Mutations in a nanobody directed at a Streptomyces allene oxide cyclase barrel-like protein

A tryptophan on a β-strand, with isoleucine and leucine side chains nearby, marks this site on the target, an allene oxide cyclase barrel-like domain-containing protein from Streptomyces. Nothing here is measured in the laboratory: every structure and every effect is a computed prediction.

Target sequence: MSDVGGRSCQVIHVESEELTTQCLITIELERGSLTMQSLWSGRTSSLDMAVTGGTGVYGNARGTARYWDIATPDERLRAEILR

Starting nanobody sequence: QVQLQESGGGLVQPGGSLRLSCAASGFASGFLTMSWVRQAPGEGREWVSSINIIFGIKYYDDSVKGRFTIARDNVKNTLYLLMDSLKSDDTAVYYCTTNKLDEEEEELKKVWGQGTQVTVSS

Computed backbone of the complex, before any changes:
Amino acid sequence: MSDVGGRSCQVIHVESEELTTQCLITIELERGSLTMQSLWSGRTSSLDMAVTGGTGVYGNARGTARYWDIATPDERLRAEILR
Amino acid sequence: QVQLQESGGGLVQPGGSLRLSCAASGFASGFLTMSWVRQAPGEGREWVSSINIIFGIKYYDDSVKGRFTIARDNVKNTLYLLMDSLKSDDTAVYYCTTNKLDEEEEELKKVWGQGTQVTVSS
Repeated sequence: MSDVGGRSCQVIHVESEELTTQCLITIELERGSLTMQSLWSGRTSSLDMAVTGGTGVYGNARGTARYWDIATPDERLRAEILR
Repeated sequence: QVQLQESGGGLVQPGGSLRLSCAASGFASGFLTMSWVRQAPGEGREWVSSINIIFGIKYYDDSVKGRFTIARDNVKNTLYLLMDSLKSDDTAVYYCTTNKLDEEEEELKKVWGQGTQVTVSS
């Protein structure tokens, strides 16, 4: 709700009580912000995100990020950001 | 630099309740997930609960489901763990952690608090 000011997700597909959402995510960092977009079903343990831009040092950012084991002790994220 | 500080631990009887707090100081942005992890004397660390800041989803270890509640106060940037129906097996040091995106490494970096002691004893 107020915990991530740049998050917006909309349901785009429903199948057998599972929701697929399209999310627009902005992450604030010390030197600027990144914007990313993804689809997410809420049941997958991994997620590919497109880096679509940002602010500050990330003003020309493009690329991808992959996020594994979301919200578990083994959570990992690796980004390949072209600036 | 981000620093995490836990508080709210203490001695409580079985069946009692406690609320743990974790305050973030420094520049506290870039968090993706915040978690509670506990460690009993002479044992390894045991994950308790997490909240994903991006998707707003809360997760609990099976041993605490229905008894513990994770919550975040976005105004104060504080993570809470509300513990009800406490049992002796819940006795441990409770740590707050976060996975923060490291801008230079472009990878998650884990940040740990110093811990707060919870003792459940009659």

Numbering is sequential along each chain and follows no antibody scheme. Mutated residues belong to the nanobody, and the residues they contact belong to the target. Each mutant is made from, and compared with, the baseline, the best design so far.

(1) Tyrosine 59 to histidine changes a CDR2 residue that rests against Ala71. With it in place, predicted binding is far stronger, and the mutant becomes the baseline. His59 hydrogen-bonds to the Ala71 backbone and contacts Thr72, suggesting that the smaller ring places a polar group where this target loop can use it.

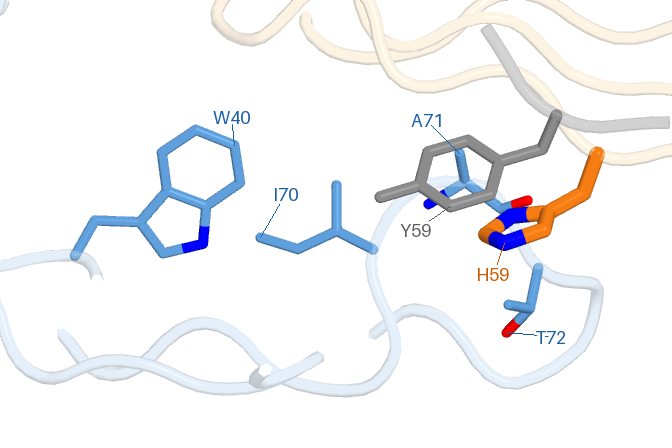
Tyrosine 59 to histidine near target Ala71 and Thr72, with the old side chain gray, the new one orange and target residues blue. The close-ups each come from a single predicted structure, whose polar contacts are dashed; the description keeps to bonds found in a majority of the models.

(2) Asparagine 52 to arginine (CDR2) accompanies leucine 101 to phenylalanine (CDR3). Asn52 hydrogen-bonds to Tyr67, and Leu101 contacts Leu29. Predicted binding after these mutations is reduced. The nanobody shifts, and although Phe101 reaches a hydrophobic patch including Ile27, Leu34 and Leu77, Arg52 loses the hydrogen bond and approaches Arg7. Charge repulsion may outweigh the added packing.

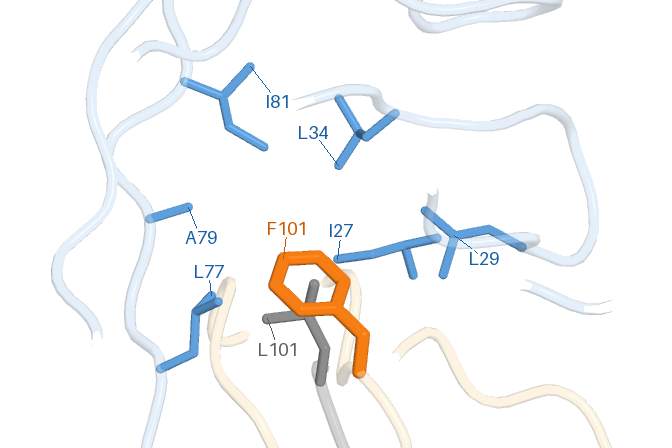
Leucine 101 to phenylalanine among target Ile27, Leu29, Leu34 and Leu77.

(3) Threonine 33 to glycine (CDR1) joins glutamate 106 to threonine (CDR3). Thr33 hydrogen-bonds to Tyr67 and Glu75, and Glu106 to the Ala79 and Ile81 backbones. In the modelled complex, this mutant binds less favorably. Thr106 keeps Ala79 but releases Ile81, while Gly33 only grazes Glu75. The missing hydrogen bonds plausibly contribute.

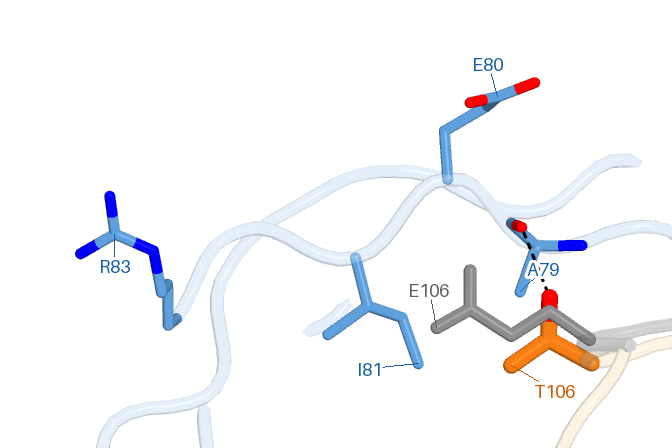
Glutamate 106 to threonine beside target Ala79 and Ile81.

(4) Threonine 33 to serine comes with leucine 108 to arginine (CDR3). Thr33 bonds to Tyr67 and Glu75, and Leu108 lies along Glu75, Arg76 and Leu77. With both in place, predicted binding is far weaker. No reliable arrangement of the complex emerges, so repulsion from target Arg76 is only a conjecture.

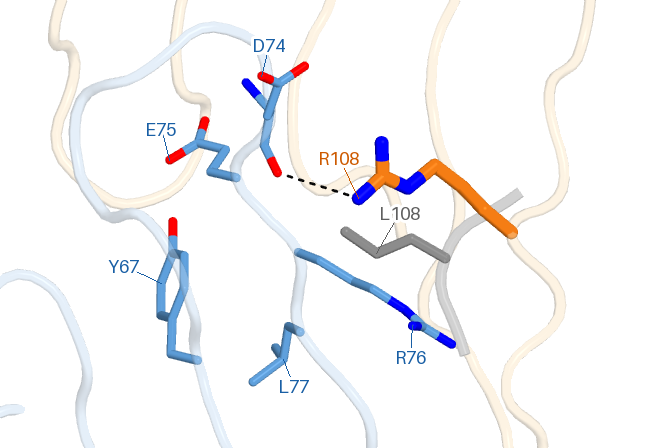
Leucine 108 to arginine with target Glu75, Arg76 and Leu77.

(5) Phenylalanine 27 to tyrosine adds a hydroxyl to a CDR1 ring touching Glu30. Predicted binding is essentially unchanged. Tyr27 keeps that contact, and its hydroxyl apparently finds no partner.

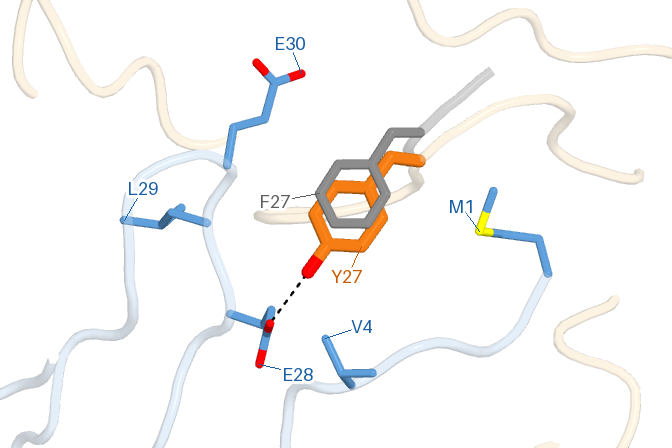
Phenylalanine 27 to tyrosine near target Leu29 and Glu30.

(6) Isoleucine 57 to tryptophan enlarges a CDR2 residue contacting Trp40, Ile70 and Ala71. The modelled mutant binds about as favorably as the baseline. Trp57 retains Trp40 and Ile70, but nanobody Phe55 loses both, so the extra bulk may merely redistribute packing.

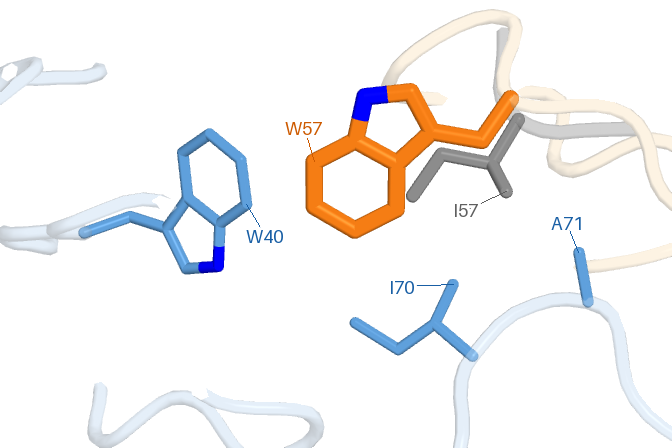
Isoleucine 57 to tryptophan with target Trp40, Ile70 and Ala71.

(7) Serine 29 to histidine (CDR1) is paired with glutamate 107 to methionine (CDR3). Ser29 contacts Leu29, while Glu107 hardly reaches Leu77. With this pair, computed binding is about the same. His29 adds packing and a hydrogen bond at Glu30, perhaps offset by nanobody Phe27 losing its contact there. Met107 stays peripheral.

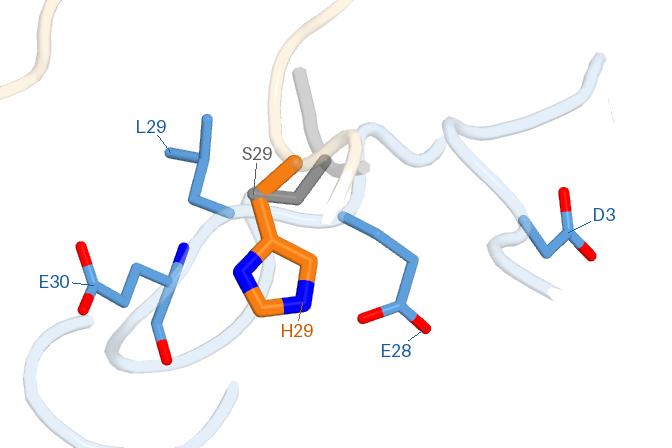
Serine 29 to histidine beside target Leu29 and Glu30.

(8) Phenylalanine 55 to aspartate and histidine 59 to asparagine both alter CDR2. Phe55 sits against Arg7, Trp40, Leu47 and Ile70, and His59 bonds to the Ala71 backbone. Predicted binding is greatly reduced. Asn59 preserves that bond, but Asp55 retains only Trp40, and the nanobody shifts, losing hydrogen bonds to Glu28 and Tyr67. A carboxylate probably suits this largely hydrophobic patch poorly, although neither mutation is tested alone.

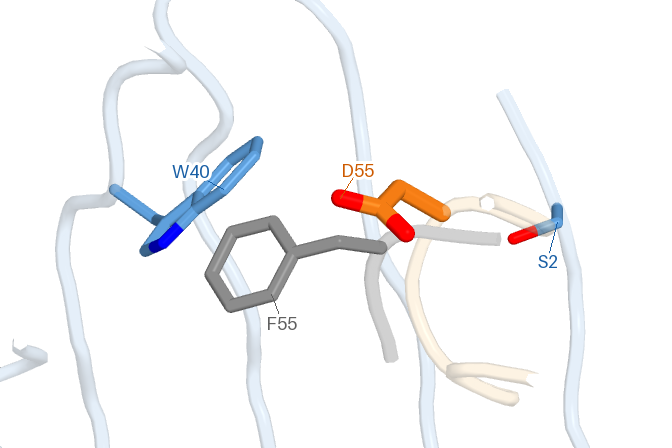
Phenylalanine 55 to aspartate near target Ser2 and Trp40, with the old nanobody laid onto the new pose.

(9) Phenylalanine 55 to methionine, in the same patch, accompanies glutamate 103 to glutamine (CDR3). Glu103 hydrogen-bonds to Tyr58 and the backbone of the similarly charged Glu30. In the model, this mutant binds about as well as the baseline. Met55 keeps Arg7, Trp40 and Leu47, suggesting that a flexible hydrophobic chain can replace the ring. Gln103 sheds both the hydrogen bonds and the repulsion, which may cancel.

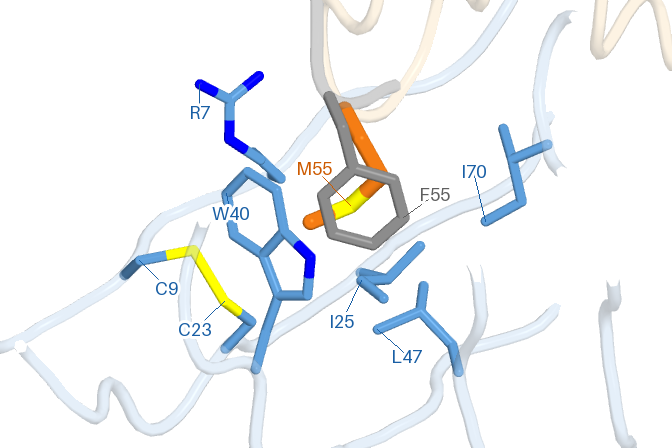
Phenylalanine 55 to methionine among target Arg7, Trp40 and Leu47.

(10) Phenylalanine 55 to lysine changes the residue facing Trp40 and Leu47 on its own. With lysine in place, predicted binding is weaker. Lys55 keeps Trp40 and hydrogen-bonds to Thr21, but leaves Arg7, Leu47 and Ile70. The polar bond seemingly cannot repay the lost packing.

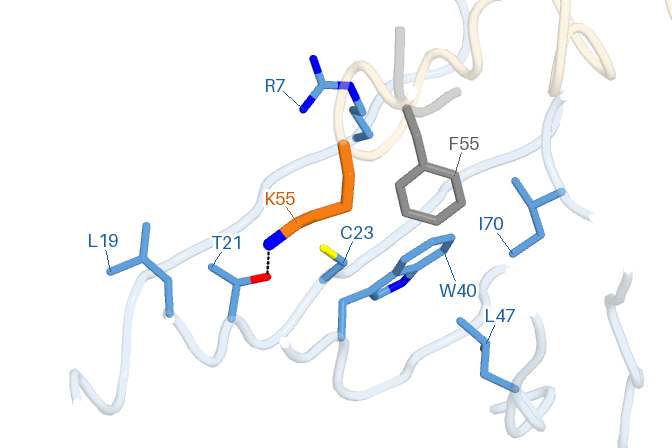
Phenylalanine 55 to lysine with target Thr21, Trp40 and Leu47.

(11) Glycine 56 to aspartate (CDR2) joins glutamate 106 to glycine. Gly56 has no steady partner, while Glu106 contacts Ala79 and Ile81. Predicted binding is improved, and both mutations enter the baseline. Asp56 forms a salt bridge with Arg7, and Gly106 keeps the backbone pairing with Ala79, which needs no side chain. Nanobody Glu103 also moves clear of the charge on Glu30. Either mutation could account for the gain.

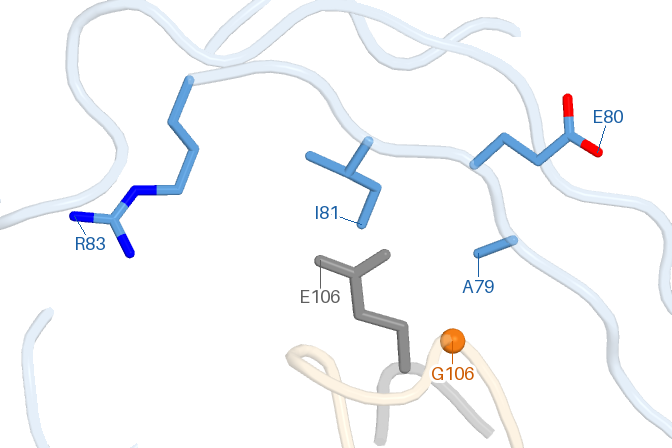
Glutamate 106 to glycine beside target Ala79 and Ile81.

(12) Serine 29 to tryptophan and threonine 33 to methionine enlarge CDR1 residues that hydrogen-bond to the Glu30 backbone and to Glu75, respectively. The modelled mutant binds far less favorably. Both bonds disappear, Trp29 moves to Asp3, and the shifted nanobody loses its backbone pairing with Glu28. The loop probably cannot seat this much bulk in its former position.

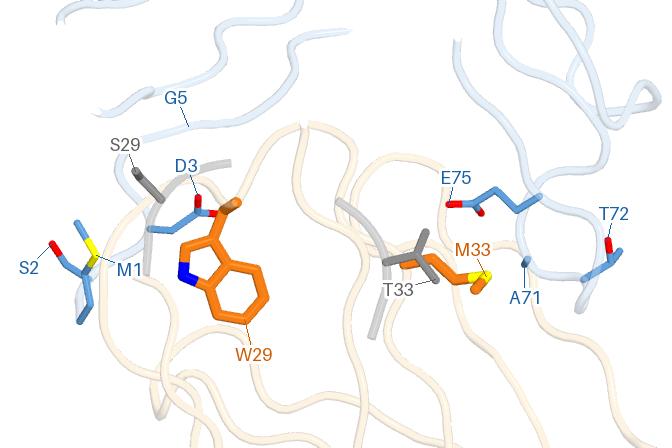
Serine 29 to tryptophan and threonine 33 to methionine with target Asp3, Ala71 and Glu75.

(13) Leucine 101 to isoleucine comes with leucine 108 to serine. Leu101 now contacts Ile27 and Leu77, and Leu108 spans Glu75 to Leu77. With these in place, predicted binding is far weaker. Ser108 gains backbone hydrogen bonding with Leu77 but leaves Glu75 and Arg76, Ile101 only brushes its neighbors, and CDR1 loses its bond to Glu28. Poorer hydrophobic packing by CDR3 is a likely cause.

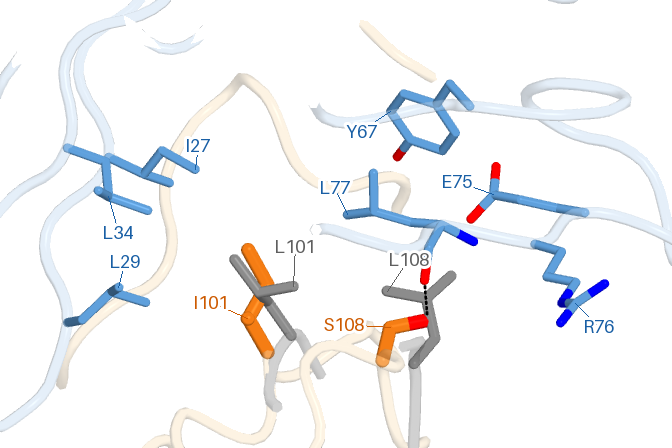
Leucine 101 to isoleucine and leucine 108 to serine with target Ile27, Arg76 and Leu77.

(14) Alanine 28 to isoleucine extends a CDR1 residue that scarcely meets Met1 and Val4. Computed binding is essentially unchanged. Ile28 just grazes Asp3, presumably burying too little surface to matter.

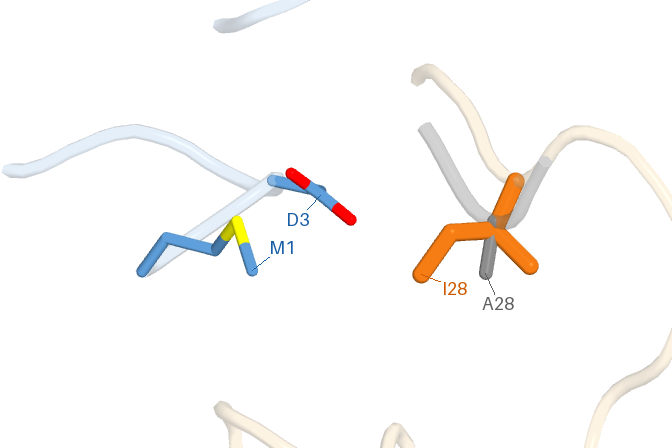
Alanine 28 to isoleucine near target Met1 and Asp3.

(15) Isoleucine 57 to glutamine is combined with leucine 101 to serine. Ile57 contacts Trp40, Ile70 and Ala71, and Leu101 contacts Ile27 and Leu77. In the model, this mutant binds far less favorably. Its placement is too uncertain to assign contacts, but making two hydrophobic positions polar may weaken the hold of both loops.

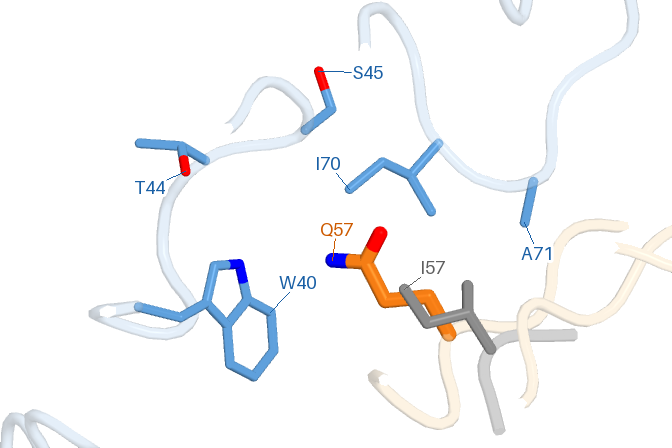
Isoleucine 57 to glutamine with target Trp40, Ile70 and Ala71.

(16) Glycine 30 to alanine and leucine 32 to isoleucine both fall in CDR1. Gly30 pairs with the Glu28 backbone, and Leu32 touches Ile27 and Tyr67. With both present, predicted binding is weaker. Ala30 trades the pairing for contact with Gly5, and Ile32 keeps only Tyr67. The added methyl or the altered branching may disturb the fit along this strand.

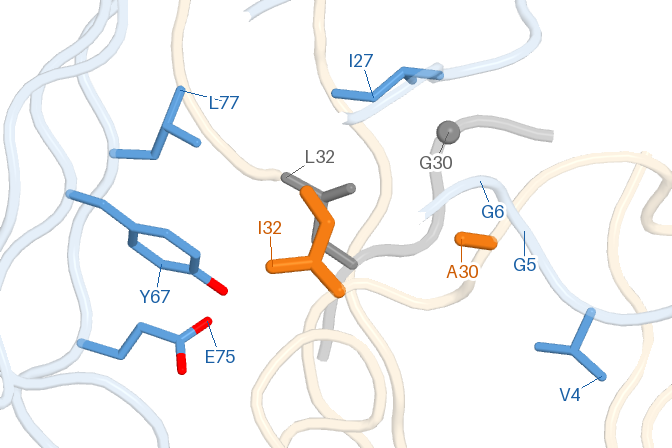
Glycine 30 to alanine and leucine 32 to isoleucine with target Gly5, Ile27 and Tyr67.

(17) Serine 29 to valine accompanies aspartate 56 to proline. Ser29 bonds to the Glu30 backbone, and Asp56 pairs with Arg7. Predicted binding stays about level. Val29 rests on Leu29 and Glu30, and Pro56 on Arg7 and Trp40. Either packing compensates for the polar interactions, or they contribute little.

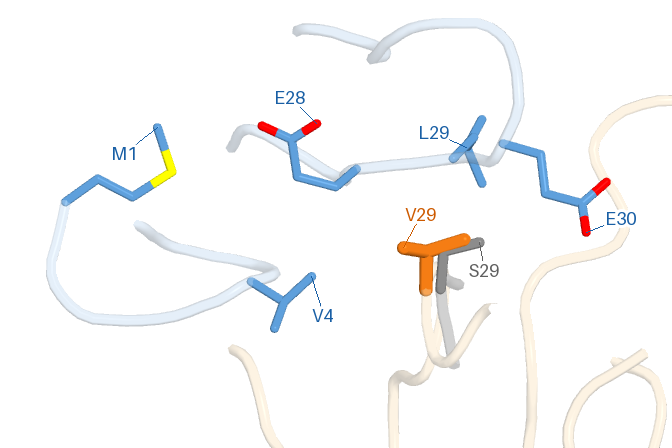
Serine 29 to valine beside target Leu29 and Glu30.

(18) Alanine 28 to isoleucine returns with phenylalanine 31 to isoleucine, at CDR1 positions that both lightly touch Val4. The modelled mutant binds more favorably and becomes the baseline. Ile28 now packs against Asp3, Ile31 still only skims Val4, and nanobody His59 gains a hydrogen bond to the Ile70 backbone. Since Ile28 alone is neutral, the gain appears to need Ile31, alone or in combination, though its contacts do not explain why.

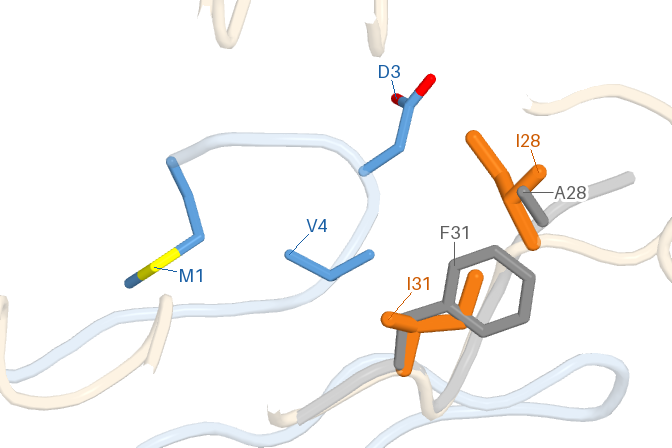
Alanine 28 to isoleucine and phenylalanine 31 to isoleucine near target Met1, Asp3 and Val4.

Mutant 18 is the best of the series and is predicted to bind far more strongly than the start. It carries Ile28, Ile31, Asp56, His59 and Gly106.

Final sequence: QVQLQESGGGLVQPGGSLRLSCAASGFISGILTMSWVRQAPGEGREWVSSINIIFDIKHYDDSVKGRFTIARDNVKNTLYLLMDSLKSDDTAVYYCTTNKLDEEEGELKKVWGQGTQVTVSS

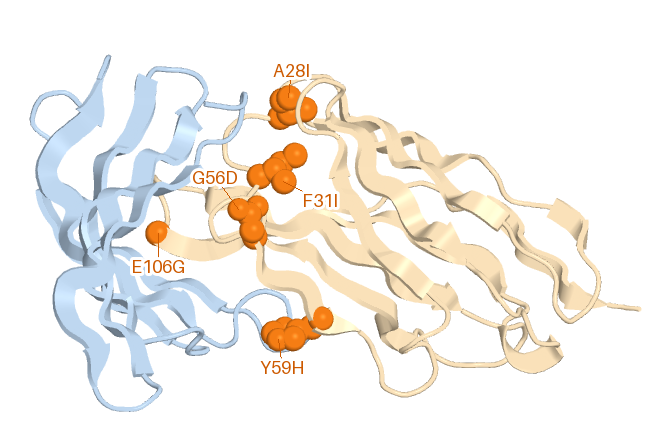
The whole final complex, with the target pale blue, the nanobody pale orange and side chains that differ from the start as orange spheres.

The predictions favor a nanobody that covers two hydrophobic areas: target Trp40 and its neighbors with phenylalanine or methionine at 55 and isoleucine or tryptophan at 57, and target Ile27 and Leu77 with leucines at 32, 101 and 108. Around these, they favor hydrogen bonds from nanobody His59 to the Ala71 backbone, the clearest single gain, and from Thr33 and Asn52 to the target's Tyr67 and Glu75 region. Nanobody Gly30 and Gly106 pair with target strands through the backbone. Aspartate at 56 complements target Arg7 but appears replaceable, and nanobody positions 27, 29 and 107 tolerate some variation.

The predictions disfavor either charge at nanobody position 55. They also argue against arginine at 52, replacing Thr33, disturbing Gly30 and Leu32, and polar side chains at 57, 101 or 108, although most of that evidence comes from paired mutations.